Binder design notes: an 85-residue minibinder against a phage tail assembly protein

The target is a phage tail assembly protein, or possibly one domain of it; proteins of this class help build the tail a phage uses to infect bacteria.

Target sequence: MTTKKLPDYLKLNEQTGHIDITLARPLNVDGANVTVLRMREPTVADQEVAVDAAGSDASREIAMFANLCEVSPDQIRKMALRDYKRLQEAFVNFTI

The site combines a loop near the target's N-terminus (T3, K4, K5, L6, P7, Y9), helix residues including Q47, A50, E61, M64, F65, Q88, E89, F91 and V92, and the tail end at T95 and I96. It therefore offers positive charge at the lysines, negative charge at E61 and E89, and greasy surface between them.

Starting binder sequence: SITEEDRRKRREIYRELREIERKIREGKIRTEEELFEEIRELILEYGRFLVSSALSGEEEALEFLADVSRIIRELERLVEERKRQ

The binder is a small helical protein. In the starting model, helix 2 does most of the work: E33 and F36 lie near K5, R40 pairs with E89, and V51 and L55 sit against the greasy helix surface. L65, V68 and S69 on helix 3 cover I96. Structures and outcomes alike are computed; no binding has been measured.

Each design below is made from the best design so far and compared with it.

1. This design carries L44Q and L50F on helix 2 and L62D on helix 3. It is predicted to bind better, so all three changes are carried forward. L44 rests on the target's E89, whereas Q44 hydrogen-bonds to Y9. F50 keeps the contact with V92 and adds I96. D62 has no steady contact, and R40 loses its salt bridge with E89. One plausible reason is that the larger, aromatic F50 covers more greasy surface, but the three changes are not separated.

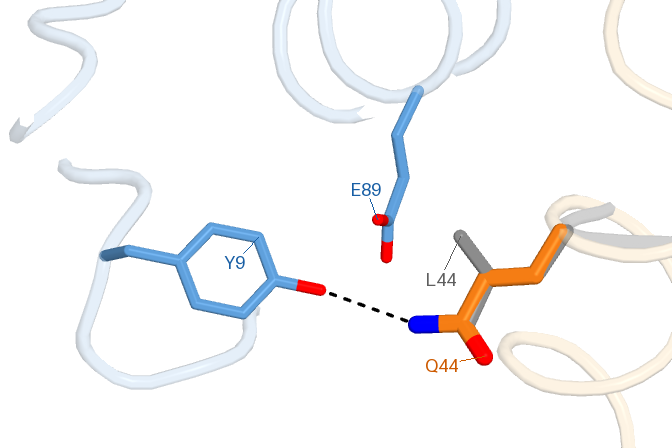
L44Q beside the target's Y9 and E89, with the old side chain gray, the new one orange and the target blue. The close-ups each come from a single predicted structure, whose polar contacts are dashed; the text counts only contacts that most of the models share.

2. The changes are G47H and L55N on helix 2, and G57Y in the loop that follows. Predicted affinity decreases sharply, and the best design so far stays as it was. L55 sits against the target's A50, E61, M64 and F91, while G47 and G57 make only light contacts. The new complex is not modelled confidently enough to read contacts from it. Polar N55 is probably a poor match for a largely greasy patch, though the other two changes may contribute.

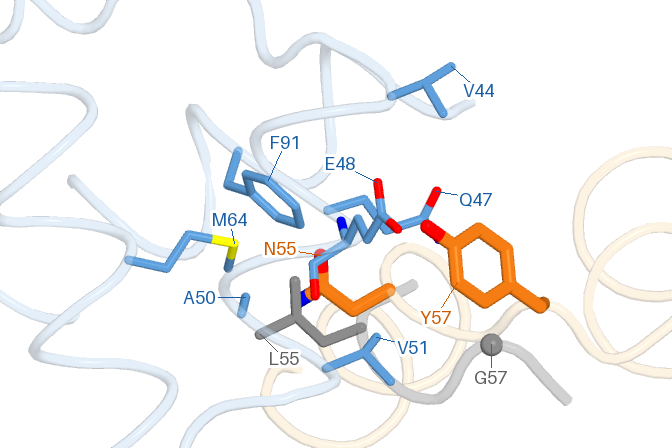
L55N and G57Y near the target's A50, V51, M64 and F91.

3. Three helix 2 changes come together here: E33D, R40Q and G47A. The predicted effect is positive, and all three are kept. D33 forms a salt bridge with K5, where E33 only lies against it. Q40 stays on P7 and gains a hydrogen bond to E89. A47 touches Q88 and V92 as lightly as G47 does, and I43 loses its contact with E89. The new polar links at 33 and 40 may explain the gain, but nothing here tells them apart.

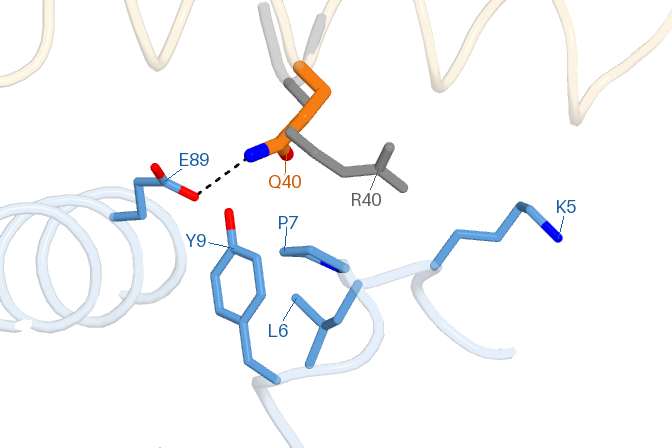
R40Q beside the target's P7, Y9 and E89.

4. Helix 2 takes D33Y, F50W and S56N. This design is predicted to bind worse and is set aside. Y33 only grazes K5, and the salt bridge is gone. W50 holds V92 and I96 and adds T95, with a hydrogen bond to it, while N56 touches V51 as lightly as S56 does. On helix 3, I72 gains I96 but L65 and V68 lose it. Losing the negative charge opposite K5 is a likely cause, even though W50 itself gains contacts.

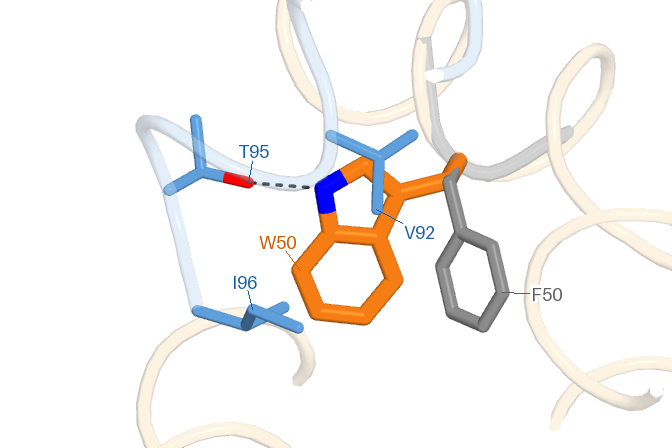
F50W beside the target's V92, T95 and I96.

5. Q40R on helix 2 is paired with G57S in the loop. Predicted affinity decreases, so Q40 and G57 remain. R40 still rests on P7 but lacks the hydrogen bond to E89. S57 brushes V51 much as G57 does. Small gains appear elsewhere, A47 on Q88 and A54 on T95. The missing hydrogen bond may be the reason, though G57S cannot be ruled out.

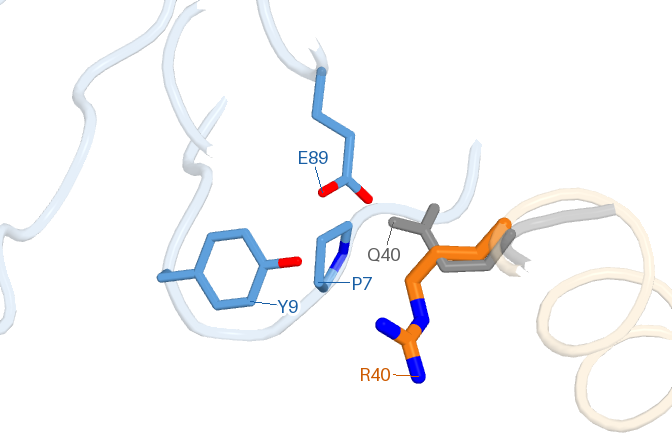
Q40R beside the target's P7, Y9 and E89.

6. Here F36R and S56G are made on helix 2. Predicted affinity is about unchanged, and neither change is adopted. F36 covers K5, L6 and P7; R36 lies along K4 and K5 instead, with its positive charge close to that of K4. G56 loses a light touch on V51. Around them, D33 loses its salt bridge with K5, Q40 switches its hydrogen bond from E89 to N93, and I43 regains E89. Repulsion between R36 and K4 may cancel what is gained nearby.

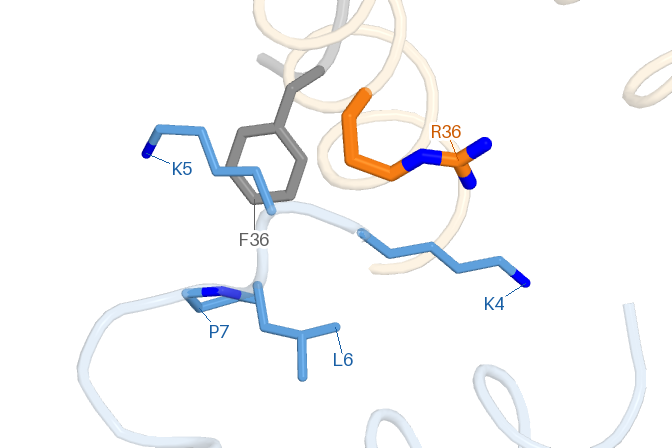
F36R beside the target's K4, K5, L6 and P7.

7. E16D is on helix 1, away from the target, and F36H is on helix 2. The design is predicted to bind better, and both changes are carried forward. H36 lies against K4 and K5, and its side chain hydrogen-bonds to the backbone of K5, which F36 cannot do. E37 now also rests on K5. D33 keeps contact with K5 but not the salt bridge, and Q40 bonds to N93 instead of E89. A polar ring that is usually uncharged probably suits this lysine-rich stretch. D16 touches nothing, so its share is unknown.

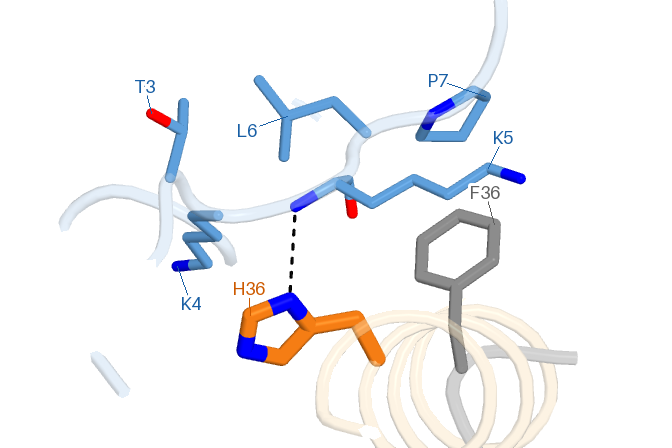
F36H beside the target's K4, K5, L6 and P7.

8. The changes are E37Q on helix 2 and S69A on helix 3. The predicted effect is neutral, and the best design so far is kept. Q37 no longer reaches K5, while A69 covers I96 just as S69 does. That contact is with a greasy side chain, so the serine's hydroxyl is probably not needed for it.

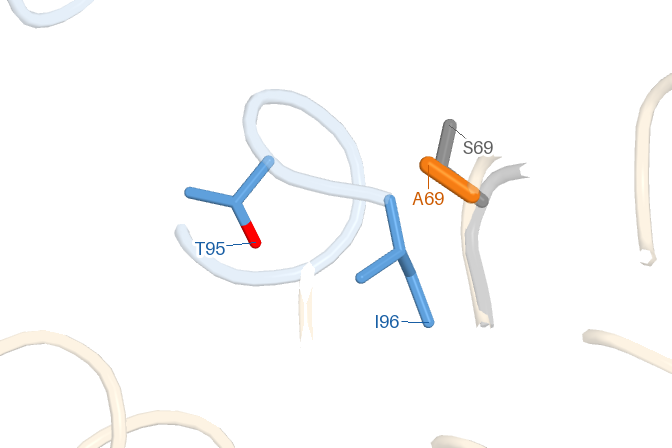
S69A beside the target's T95 and I96.

9. Helix 2 receives E37Y, I43V and L55F. It is predicted to bind worse, and none of the three is kept. Y37 loses K5. V43 stays on E89 and V92 but no longer meets I96. F55 touches A50, E61, M64 and F91, yet the backbone hydrogen bond that residue 55 makes to R60 disappears, and V51 loses F91. The smaller V43 probably covers less surface; whether F55 also hurts is unclear.

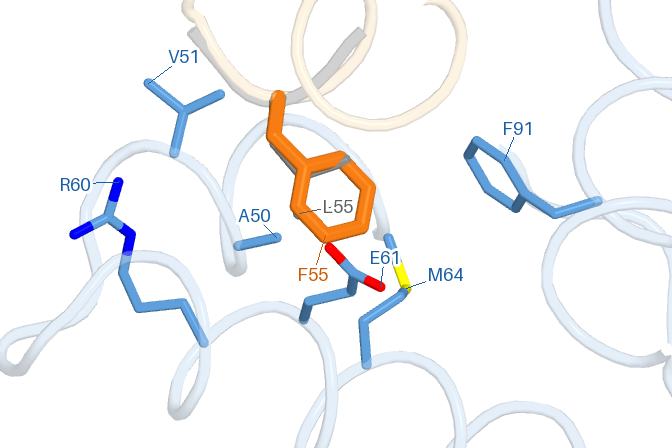
L55F beside the target's A50, R60, E61, M64 and F91.

10. This design combines H36E, A47M and L55V, all on helix 2. Predicted affinity decreases sharply, and the changes are dropped. E36 barely meets K5, and D33 and E37 also lose that lysine. M47 gains firm contact with Q88, E89 and V92. V55 reaches R60, E61 and F91 but loses M64 and the backbone hydrogen bond to R60. Valine is smaller than leucine and may fill this patch less well, although the lost contacts around K5 could matter as much.

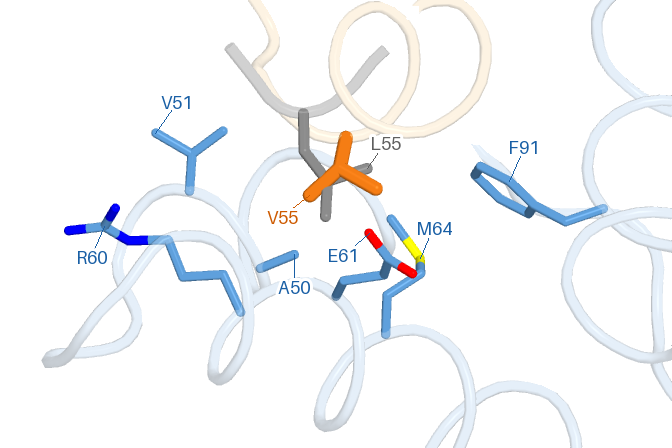
L55V beside the target's A50, R60, E61, M64 and F91.

11. D33W and L55E are both on helix 2. The predicted effect is strongly negative, so D33 and L55 stay. W33 still lies on K5, but without a negative charge to offer it. E55 keeps E61 and M64 within reach while placing its charge close to E61, which has the same sign. On helix 3, S69 and R73 both lose I96. Repulsion between E55 and E61 is a likely part of the cause.

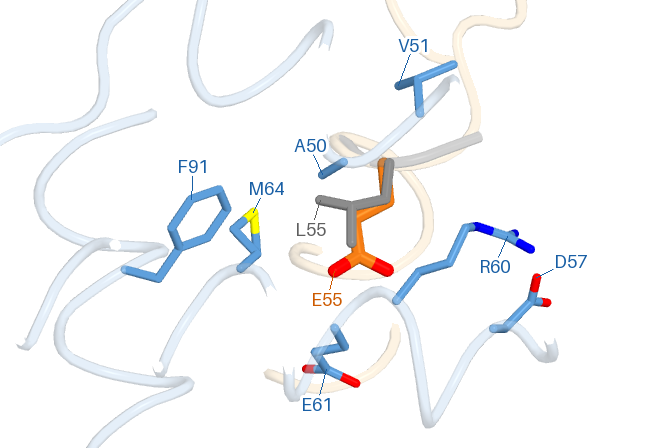
L55E beside the target's R60, E61, M64 and F91.

12. The changes are E32L and Y46H on helix 2, and E59P at helix 3. Predicted affinity holds steady, and the best design so far is unchanged. None of the three residues has a steady target contact before or after, which probably explains the small effect.

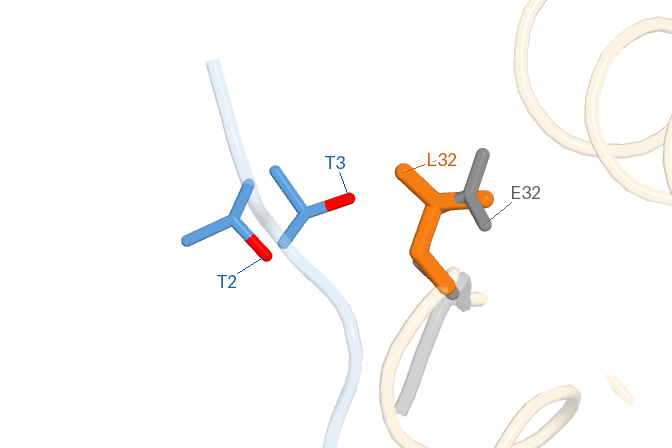
E32L near the target's T2 and T3.

13. Helix 2 takes Q40R, Q44L and A47G. The design is predicted to bind far worse and is rejected. On paper R40 looks strong: it stays on P7, hydrogen-bonds to Y9 and forms a salt bridge with E89. L44 still rests on E89 but gives up the hydrogen bond to Y9, and G47 touches slightly less than A47. H36 and E37 also lose contacts with K5. Greasy L44 is probably a poorer partner for Y9, but the contacts do not fully explain so large a drop.

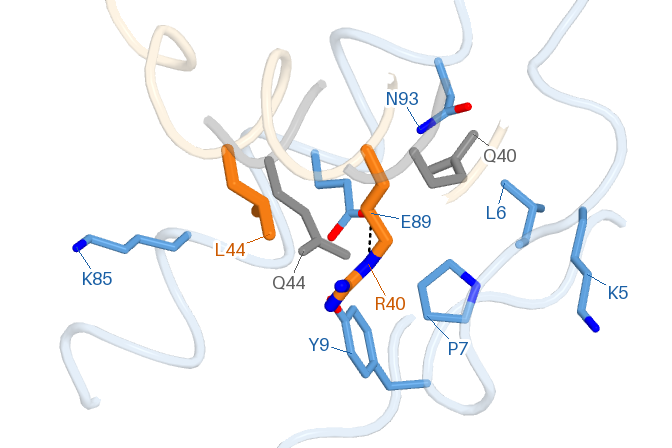
Q40R and Q44L beside the target's P7, Y9, E89 and N93.

14. E37D, Q40P and L55T all fall on helix 2. Predicted affinity drops steeply, and the earlier residues are retained. D37 gains a salt bridge with K5. P40, however, loses both P7 and the hydrogen bond to N93, and T55 keeps only M64. H36 loses its bond to the K5 backbone. The smaller, more polar T55 probably suits its patch poorly, and P40 may do harm as well.

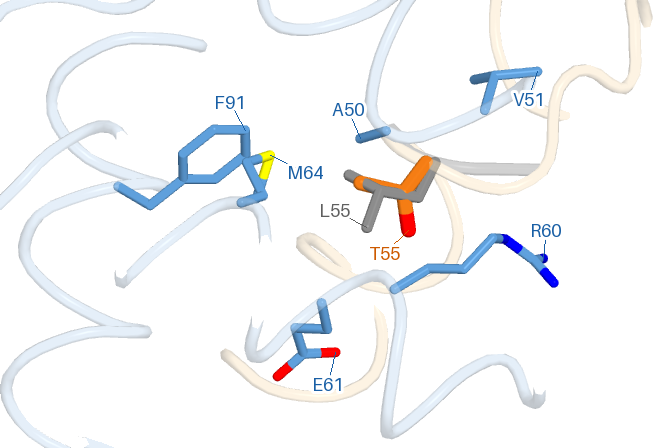
L55T beside the target's A50, R60, E61, M64 and F91.

15. The helix 2 changes are E32D, A47P and R48Y. The predicted effect is negative, and the best design so far stands. The direct contacts hardly move: D32 grazes T2, P47 touches what A47 touches, and Y48 adds a light touch on E61. S69 loses I96. These contacts do not account for the result; proline often disturbs a helix, which may be the reason.

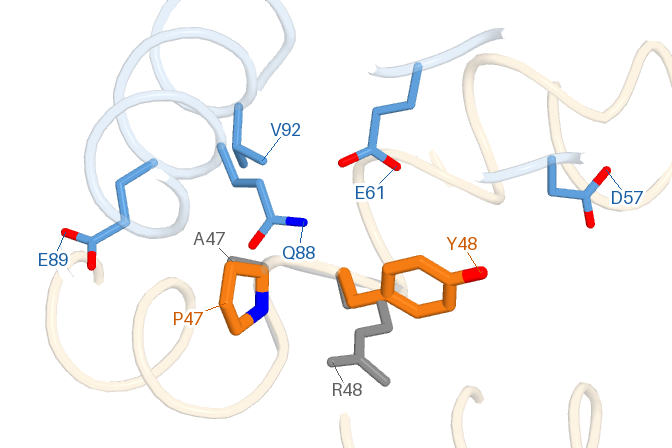
A47P and R48Y near the target's E61, Q88, E89 and V92.

16. F50Q, L55F and S56K are made together on helix 2. The design is predicted to bind much worse, and none of its changes is kept. Q50 holds V92 but loses I96. F55 gains A50 and F91 but again lacks the backbone hydrogen bond to R60. K56 settles on the target's D57. Polar Q50 is probably a weaker match for greasy V92 and I96, though F55 may share the blame.

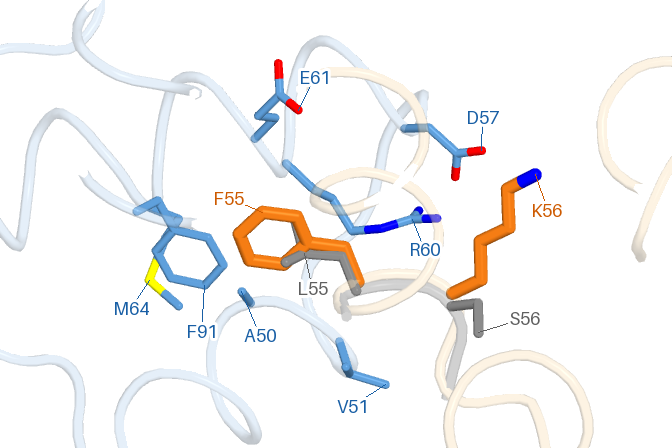
L55F and S56K beside the target's D57, R60, E61, M64 and F91.

The overall best is design 7, which is predicted to bind far better than the start. It carries E16D, E33D, F36H, R40Q, L44Q, G47A, L50F and L62D.

Final binder sequence: SITEEDRRKRREIYRDLREIERKIREGKIRTEDELHEEIQELIQEYARFFVSSALSGEEEADEFLADVSRIIRELERLVEERKRQ

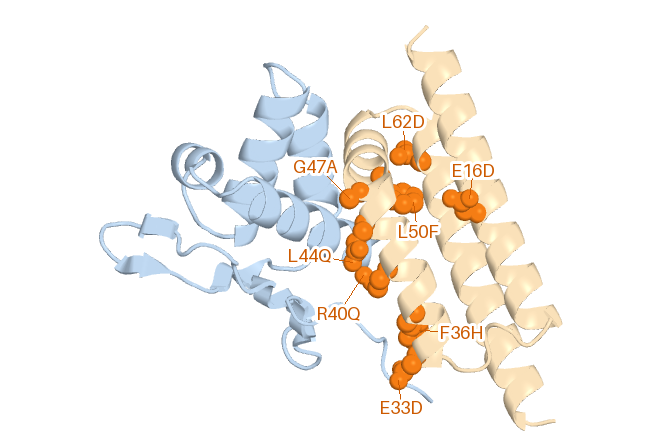
The whole final complex, with the target pale blue, the binder pale orange and the changed side chains as orange spheres.

What this target wants from a binder, as far as the predictions go, is a helix with polar residues at one end and greasy ones at the other. Near K4 and K5, they favor a small acid at 33 and histidine at 36; arginine at 36 brings no gain. E37 seems replaceable, since E37Q with S69A costs nothing. Around P7, Y9, E89 and N93, they favor glutamine at 40 and 44. Both designs that return arginine to 40 are predicted worse, even when it reaches E89, though never with that change alone.

Against V92 and I96, the predictions favor phenylalanine at 50 and isoleucine at 43. Position 55 gives the most repeated signal: every design replacing leucine there, with N, F, V, E or T, is predicted worse, although always alongside other changes. Leucine is the safe choice, and a charge near E61 is best avoided. A small residue suits 47, where proline is a risk. At 69, alanine serves as well as serine against I96. V51 and A54 also line the interface, but neither is ever changed, so their alternatives remain open.